Side-chain replacements in a minibinder against peroxisomal phytanoyl-CoA dioxygenase

Target sequence: MRDVSIGKSEYVPCEKMVSKVQNFQEDKELFRYCTLPEILKYVECFTGPNIMAMHTMLINKPPDTGKKTSRHPLHQDLHYFPFRPSNNIVCAWAAMEHIDRKNGCLVVFPGTHKGTLKPHDYPQWDGGVNLMFHGIQDYDKNNTRVYVTMEKGDTVFFHPLLIHGSGRNKTEGFRKAISCHFAASDCKYIDVKGTSQEKIEKEIVDLTHKFYGLETGSLKNVWTWKGRLVKGERISL

Starting binder, 76 residues: MVRTLSSSDADDLVRRLRSLSGPLVIVVSSRNSDLVVAFIRRLLEELPDAAFIILVRNDDDDDDDDDEVRLEVEVR

Predicted starting complex, target first:
Amino acid sequence: MRDVSIGKSEYVPCEKMVSKVQNFQEDKELFRYCTLPEILKYVECFTGPNIMAMHTMLINKPPDTGKKTSRHPLHQDLHYFPFRPSNNIVCAWAAMEHIDRKNGCLVVFPGTHKGTLKPHDYPQWDGGVNLMFHGIQDYDKNNTRVYVTMEKGDTVFFHPLLIHGSGRNKTEGFRKAISCHFAASDCKYIDVKGTSQEKIEKEIVDLTHKFYGLETGSLKNVWTWKGRLVKGERISL
Amino acid sequence: MVRTLSSSDADDLVRRLRSLSGPLVIVVSSRNSDLVVAFIRRLLEELPDAAFIILVRNDDDDDDDDDEVRLEVEVR
């Protein structure tokens, strides 16, 4: 599946190079990552034995030509998800090469996963921001940040409320990482209407219709379509 | 602050981590993934209020003749 973030992107005319692949649950080769026993045994520590793969992403972060096209705003992944409880959700984010501050490593705010879901919207960046790159609108600039350097094959596991982002790739090569958000299959869908997530529901529903022709009408229906059982039994997701 | 801990016993490492304060990024590795699983489970069980993120590192085997399988933990 193609990168759905291209719409309001600052990407240059050479956007023929794919920078992100999302929703690859139908791609036999990419989805193998989400089924690896060596990943799932760690995921099980967070979710329990009945595991759904809910969101899939391969990131090929491009070299930044000074247009700041390779940065990601500070955000919480839970902003995009209509299922709970958040403690039964975990992201497994794997480095496909050495990653440090020069090629856009993760920046995280440890402890923020114990907080709450904050309002998100598009940042007011000159030249705009990639489609669906919502960021936290109001955060404490004094929070301690940690840069997560990784070696090839390292996997970091983090909570969907963790405040995180990534900086520019200042190198001349692409930086690759692959991730999946896993959830316990007995998590429950919620109605996001009247919440801070209401705005993202419309965007996701509209994009799903535009890109796949699906008349979903709700975040629940989008994620019912996306989710795949990878271990154990499917219960409510 | 960065600390490096090593043990063949996951319970020992979690006890030693209890004495540390503040937000933690915990880097863990072992050639035996079952020890890593045990460590993660004990950490989540014993320190549920701790502010940590877990990074599991593949063990690049530069082994000597050491027969004992150990957990290696780096705290960032």
């Amino acid at each position: 599946m193609r990168d759905v973030s291209i719409g309001k992107s600052e990407y240059v005319p050479c956007e023929k190079m794919v920078s992100k692949v999302q929703n690859f649950q139908e791609d036999k080769e990419l989805f193998r990552y989400c089924t690896l026993p060596e990943i799932l045994k760690y995921v099980e520590c967070f979710t329990g034995p009945n595991i759904m793969a809910m969101h899939t992403m391969l990131i090929n972060k491009p070299p930044d030509t000074g247009k700041k096209t390779s940065r990601h705003p500070l955000h919480q992944d839970l902003h995009y998800f209509p299922f709970r409880p958040s403690n039964n959700i975990v992201c497994a984010w794997a480095a496909m090469e050495h990653i440090d501050r020069k090629n856009g490593c993760l920046v995280v705010f440890p402890g923020t996963h114990k907080g709450t879901l904050k309002p998100h919207d598009y940042p007011q960046w000159d030249g705009g921001v990639n489609l669906m790159f919502h960021g936290i609108q109001d955060y404490d600039k004094n929070n301690t940040r940690v840069y997560v350097t990784m070696e090839k094959g390292d996997t970091v596991f983090f909570h969907p409320l963790l405040i995180h982002g990534s900086g520019r790739n200042k190198t001349e090569g692409f930086r690759k990482a692959i991730s999946c958000h896993f959830a316990a299959s007995d998590c429950k869908y919620i109605d996001v209407k009247g919440t801070s997530q209401e705005k993202i529901e419309k965007e996701i529903v509209d994009l799903t219709h535009k890109f796949y022709g699906l008349e979903t009408g709700s975040l629940k229906n989008v994620w019912t379509w996306k989710g795949r059982l990878v271990k154990g039994e499917r219960i409510s997701l | 602050m960065v600390r490096t801990l090593s043990s063949s016993d996951a319970d020992d490492l979690v006890r030693r981590l209890r004495s540390l304060s503040g937000p933690l990024v915990i880097v863990v590795s072992s050639r035996n993934s079952d020890l890593v699983v045990a460590f993660i489970r004990r950490l989540l069980e014993e320190l549920p209020d701790a502010a940590f993120i877990i990074l599991v590192r593949n063990d690049d085997d530069d082994d000597d003749d050491d027969d004992e399988v150990r957990l290696e933990v780096e705290v960032r």

The site on the target included a helical face (K41, Y42, E44, C45, F46), a strand running from G153 to F158 with V146 and V148 nearby, and a patch formed by P110, G111, H113 and K114. The binder laid its second helix against the helical face and paired its third strand with the target strand through backbone hydrogen bonds.

All structures and outcomes here came from model predictions, not from experiments. Each variant was made from, and compared with, the best design up to that point, called the reference.

The binder replacement N58->K left predicted binding about the same. N58, in the loop after the third strand, had hydrogen-bonded to the backbone of target G153, whereas lysine simply rested against that residue. The bond appeared to matter little, and the starting design remained the reference.

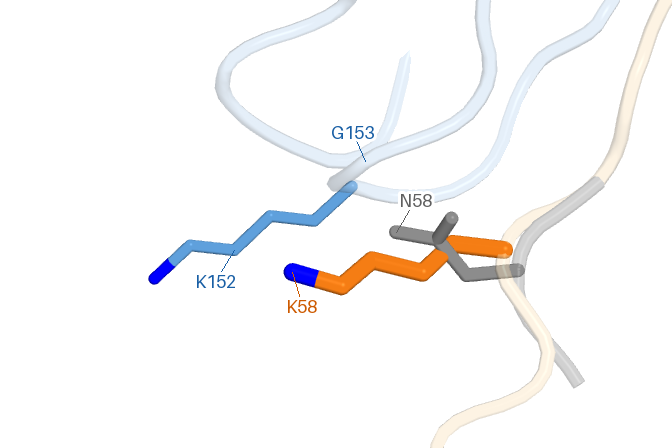
N58->K near target K152 and G153, with the old side chain in gray, the new one in orange and target residues in blue. Throughout, dashed lines are the polar contacts of just the one model drawn; only those that persist from model to model count as bonds in the text.

With L55->I, in the third strand, the design was expected to be a stronger binder. Isoleucine kept the leucine's contacts with target D154 and V156 and also reached V148. Its beta-branched shape favors strand geometry and may have fitted these valines better. Elsewhere, binder D49, A51 and R57 gained contacts with target K114, P110 and E151, respectively, while binder V25 lost target V146 and binder R76 lost its bond to target T149. This variant became the reference.

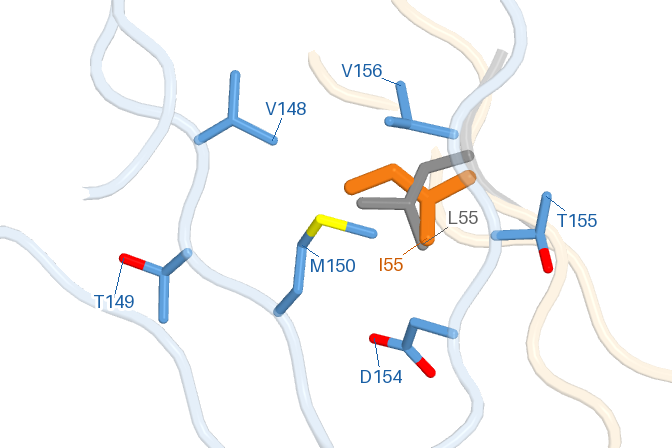
L55->I with target V148, T149, M150, D154, T155 and V156.

L44->W, in the second helix, gave a poorer predicted binder. Leucine had lain against target C45 and F46; tryptophan kept F46 but traded C45 for H113. The indole was probably too large to sit where leucine had, and the replacement was dropped.

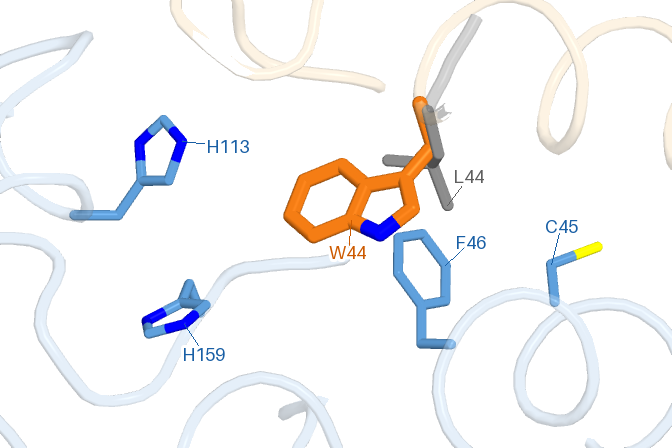
L44->W with target C45, F46, H113 and H159.

S33->G made no appreciable difference to predicted binding. The serine, also in the second helix, had hydrogen-bonded to target K41 and touched Y42, and glycine only grazed both. An exposed hydrogen bond competes with water, which may be why its loss cost so little. The reference kept S33.

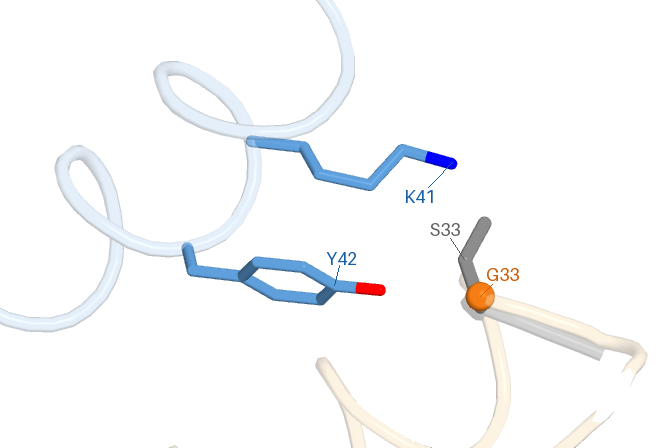
S33->G beside target K41 and Y42.

The I55->F variant was expected to be a much weaker binder. Phenylalanine still met target V148 and V156, but touched M150 in place of D154. The contacts that binder D49, A51 and R57 had gained with isoleucine disappeared, although binder V25 regained target V146. A rigid ring seemed to suit this spot less well than either aliphatic side chain, perhaps because it shifted the binder. I55 stayed.

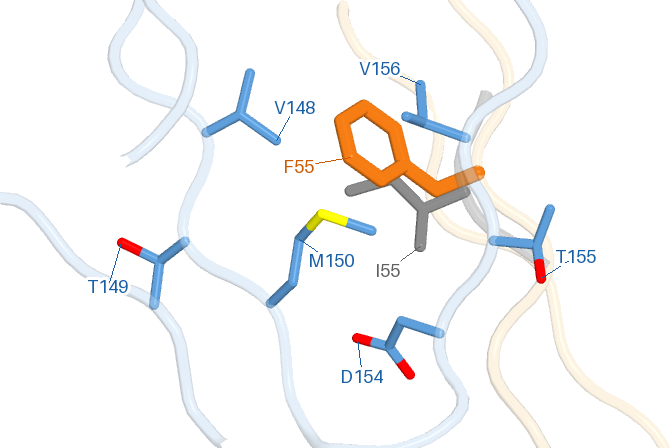
I55->F with target V148, T149, M150, D154, T155 and V156.

Two loop replacements made together, P23->N and F52->T, produced a better predicted binder. P23 had touched target P110 and T144; asparagine lay against P110 and G111 and hydrogen-bonded to K114. F52 had scarcely reached target P110, while threonine settled against it and hydrogen-bonded to the backbone of G111.

Around them, binder D49 and A51 formed backbone hydrogen bonds to target H113, with D49 giving up its bond to K114. Binder I53 gained target V148, and binder S33 and I40 lost target Y42. Small polar side chains plausibly suited the exposed backbone and lysine of this patch, though neither replacement could be credited alone. Both were carried into the new reference.

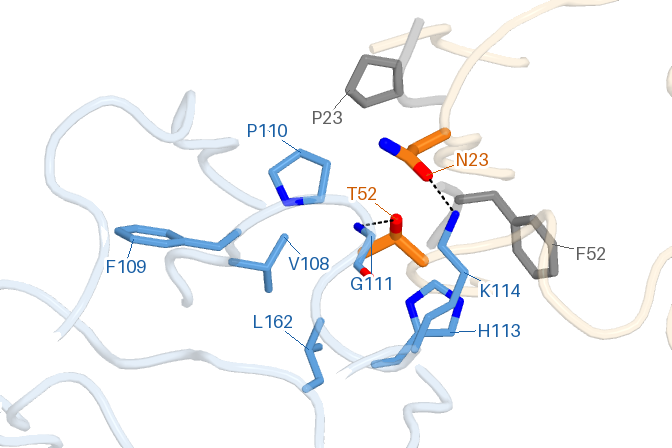
P23->N and F52->T with target V108, F109, P110, G111, H113, K114 and L162.

After V37->A, in the second helix, the design was an equally good predicted binder. Alanine kept target K41 and Y42 but no longer reached C45. Binder S33 and I40 picked up target Y42, and S33 also E38, while binder R41 lost its salt bridge to target E44 and binder I54 lost target F46. The gains may have offset the losses, and the reference was unchanged.

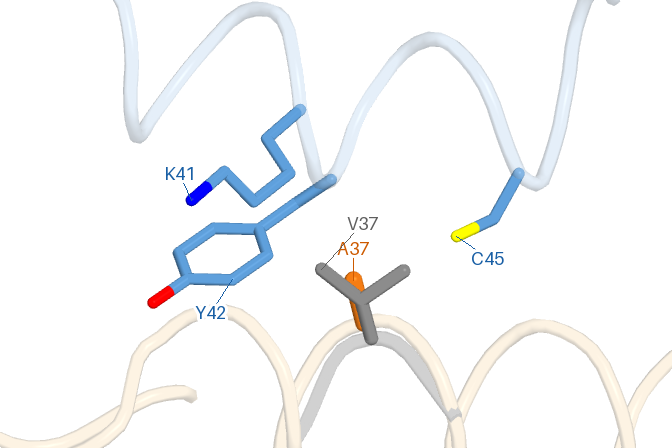
V37->A facing target K41, Y42 and C45.

V25->I with I54->V was expected to bind about as well as the reference. In the second strand, the longer I25 made a contact with target V146 that valine had only approached. In the third, V54 lost the isoleucine's contact with target F46 but preserved the backbone hydrogen bond to F157. Both changes were conservative, and their effects were either small or offsetting. Neither was kept.

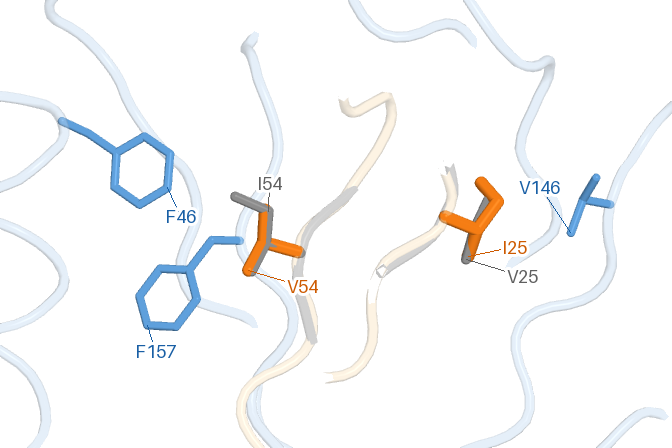
V25->I and I54->V with target F46, V146 and F157.

A51->E combined with R57->Y yielded a far poorer predicted binder. The loop residue at 51 kept its backbone hydrogen bond to target H113. At 57, in the third strand, tyrosine still touched target D154 but could not make the arginine's salt bridge, and binder I55 lost contact with D154 too. A bulky ring lacking that polar link may have been responsible, but so might the new charge at 51. The pair was discarded.

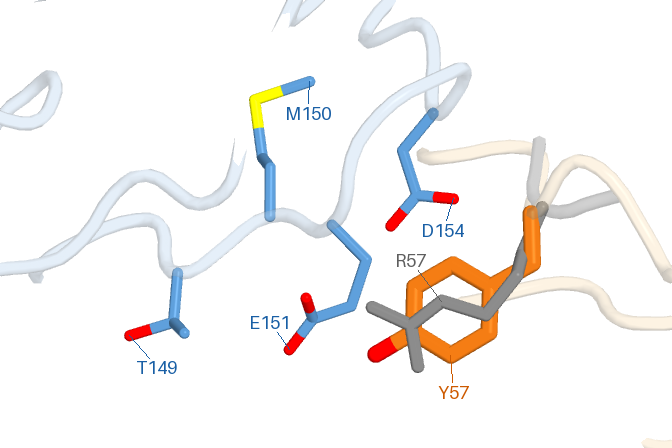
R57->Y with target T149, M150, E151 and D154.

Predicted binding held steady with I40->V. The shorter side chain in the second helix still reached target C45 and F46, apparently covering enough of this hydrophobic surface. The salt bridges from binder D34 to target K41 and from binder R41 to target E44 both disappeared, as did binder V37's contact with target C45, which suggested that these added little. I40 was retained.

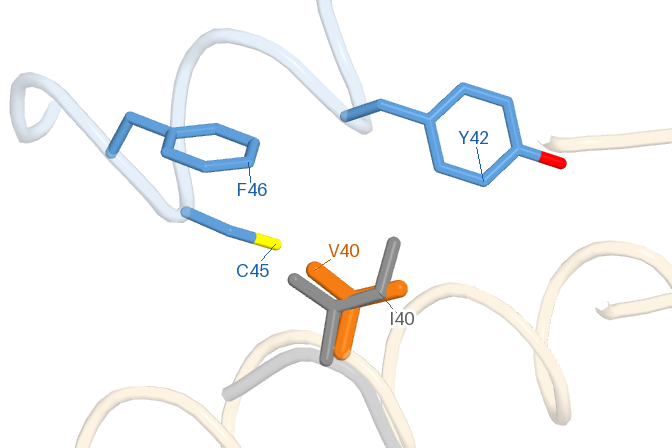
I40->V against target Y42, C45 and F46.

The variant carrying V36->A and R76->V was neither a better nor a poorer predicted binder. A36, in the second helix, touched target Y42 as valine had. At the C-terminus, V76 kept target P110 and V146 but lost the arginine's hydrogen bond to the R145 backbone. Binder I40 gained target Y42, while binder V37 and R41 left target C45 and the salt bridge to target E44 opened. Smaller side chains seemed adequate at both positions, but were not adopted.

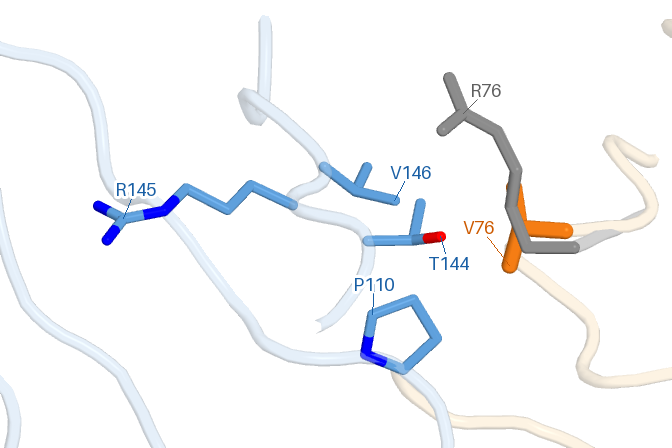
R76->V with target P110, T144, R145 and V146.

Combining S33->G and V37->A gave a comparable predicted binder. The hydrogen bond from position 33 to target K41 was lost, along with the contact from 37 to target C45. Binder R41 let go of target E44 and C45, and binder I54 of target F46, while binder I40 gained target Y42. This stretch of helix appeared tolerant of trimming even at both places at once. The reference stood.

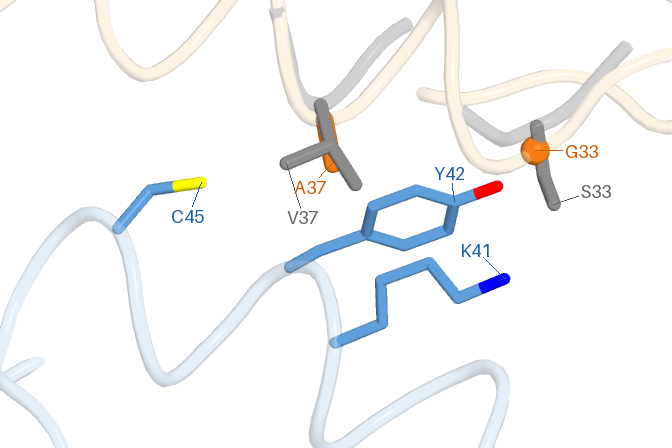
S33->G and V37->A with target K41, Y42 and C45.

I53->A, in the third strand, was expected to bind with much the same strength. Isoleucine had contacted target V148 and V156, whereas alanine only brushed V156, F157 and F158. Its neighbors may have compensated: binder T52 gained target V108 and L162, and binder I55 reached target V148, although binder V37 lost target C45. The replacement was not carried forward.

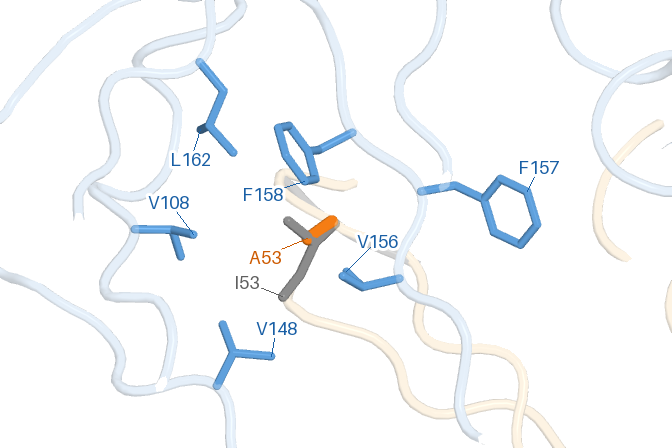
I53->A with target V108, V148, V156, F157, F158 and L162.

I54->K made the design a much poorer predicted binder. Isoleucine had rested against target F46 while its backbone paired with F157. The variant could not be placed reliably on the target, so no new contacts could be read. Burying a charge beside these aromatic residues would be costly, a likely explanation. I54 was kept.

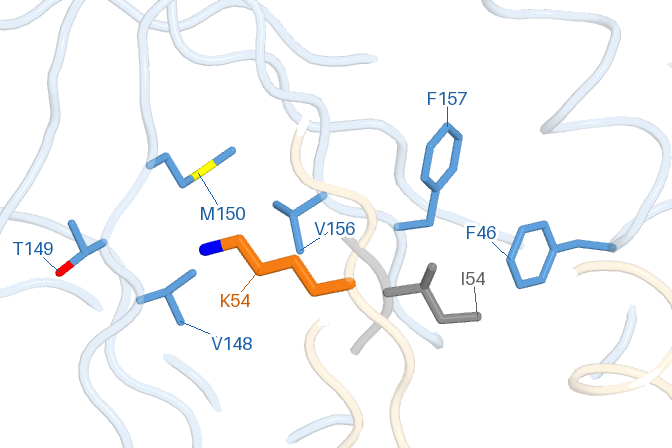
I54->K, laid onto the reference pose, with target F46, V148, T149, M150, V156 and F157.

With D34->E and L44->N, both in the second helix, predicted binding was essentially unchanged. Glutamate preserved the salt bridge to target K41. Asparagine stayed against target F46 and exchanged leucine's nonpolar contact with C45 for a hydrogen bond to its backbone. Set beside the tryptophan result, this suggested that size mattered more than hydrophobicity at binder position 44. Neither replacement entered the reference.

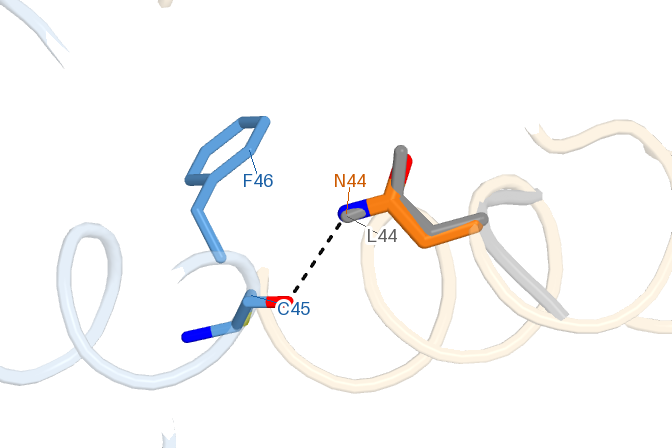
L44->N beside target C45 and F46.

A much weaker binder was expected from V56->N, in the third strand. Asparagine retained the backbone hydrogen bond to target T155 and the contact with Y42, but lost valine's contact with F157. New contacts from binder S33 and I40 to target Y42, and from binder R76 to target T144, did not make up for it. A polar amide with low strand propensity was probably a poor match for this aromatic surface, and V56 stayed.

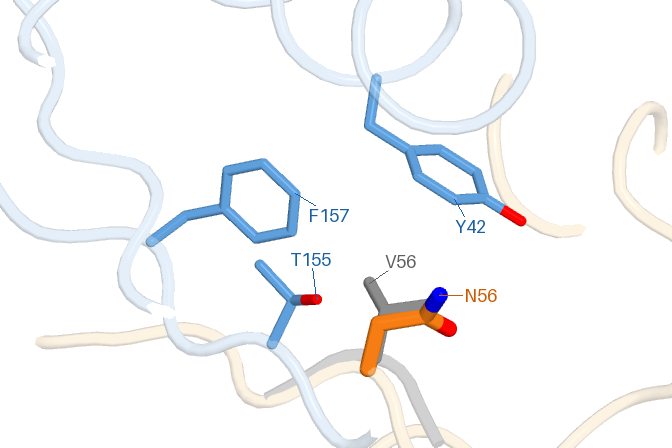
V56->N with target Y42, T155 and F157.

V37->M together with R57->H resulted in a similar predicted binder. Methionine kept target K41 and Y42 but not C45; binder R41 lost target E44 and C45, and binder I40 gained target Y42. Histidine replaced the salt bridge to target D154 with a hydrogen bond and also touched E151. A neutral polar link to D154 therefore seemed sufficient, and the earlier tyrosine had made no such link. The reference did not change.

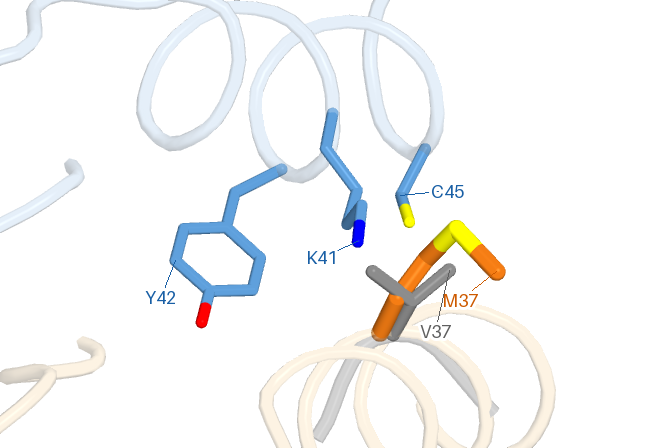
V37->M facing target K41, Y42 and C45.

The replacement I54->N was expected to give a far weaker binder. As with lysine, the variant had no dependable placement, leaving nothing to compare with isoleucine's contacts at target F46 and F157. Since asparagine is uncharged and valine had been tolerated in a paired variant, the position appeared to need a nonpolar, strand-favoring residue. This replacement was also set aside.

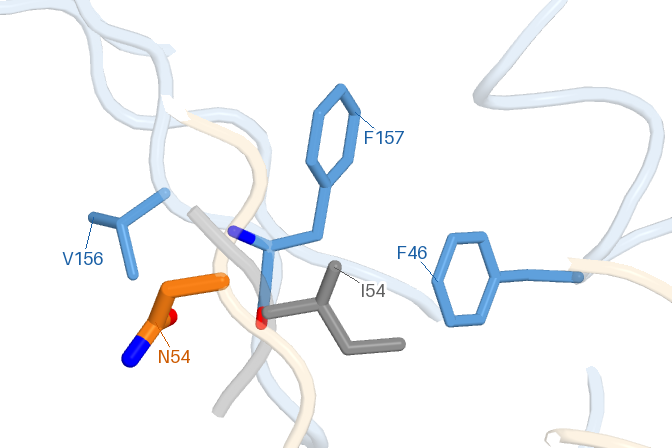
I54->N, laid onto the reference pose, with target F46, V156 and F157.

The best design overall carried P23->N, F52->T and L55->I. It was a better predicted binder than the starting design, and its interface was modelled with confidence.

Final binder sequence: MVRTLSSSDADDLVRRLRSLSGNLVIVVSSRNSDLVVAFIRRLLEELPDAATIIIVRNDDDDDDDDDEVRLEVEVR

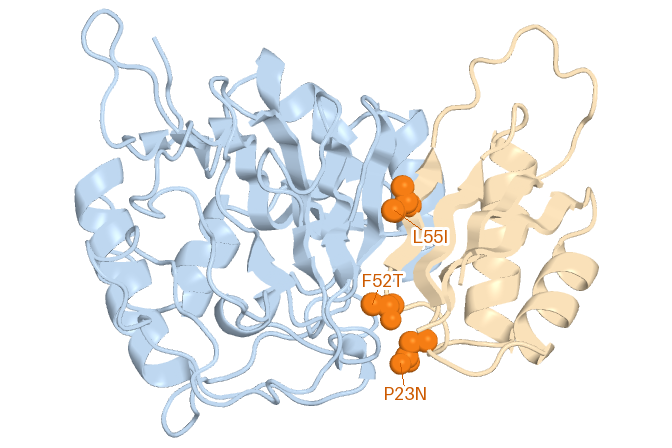
The whole final complex, with the target in pale blue, the binder in pale orange and the side chains that differ from the start as orange spheres.

The predictions favored an interface built on binder positions 54 to 56, paired with the target backbone at T155 and F157 and carrying beta-branched, nonpolar side chains. That meant isoleucine or possibly valine at 54 toward target F46, isoleucine at 55 by target V156, and valine at 56 against target Y42 and F157. They also favored asparagine at 23 and threonine at 52, as a pair, hydrogen-bonding to target K114 and G111. Arginine or histidine at 57 could each supply a polar link to target D154.

The helix covering target K41 to F46 was more forgiving, as were binder positions 53, 58 and 76, and the helix's salt bridges appeared dispensable. The changes to avoid, by these predictions, were polar or charged residues at 54, asparagine at 56, large aromatic rings at 44 or 55, and the combination of glutamate at 51 with tyrosine at 57.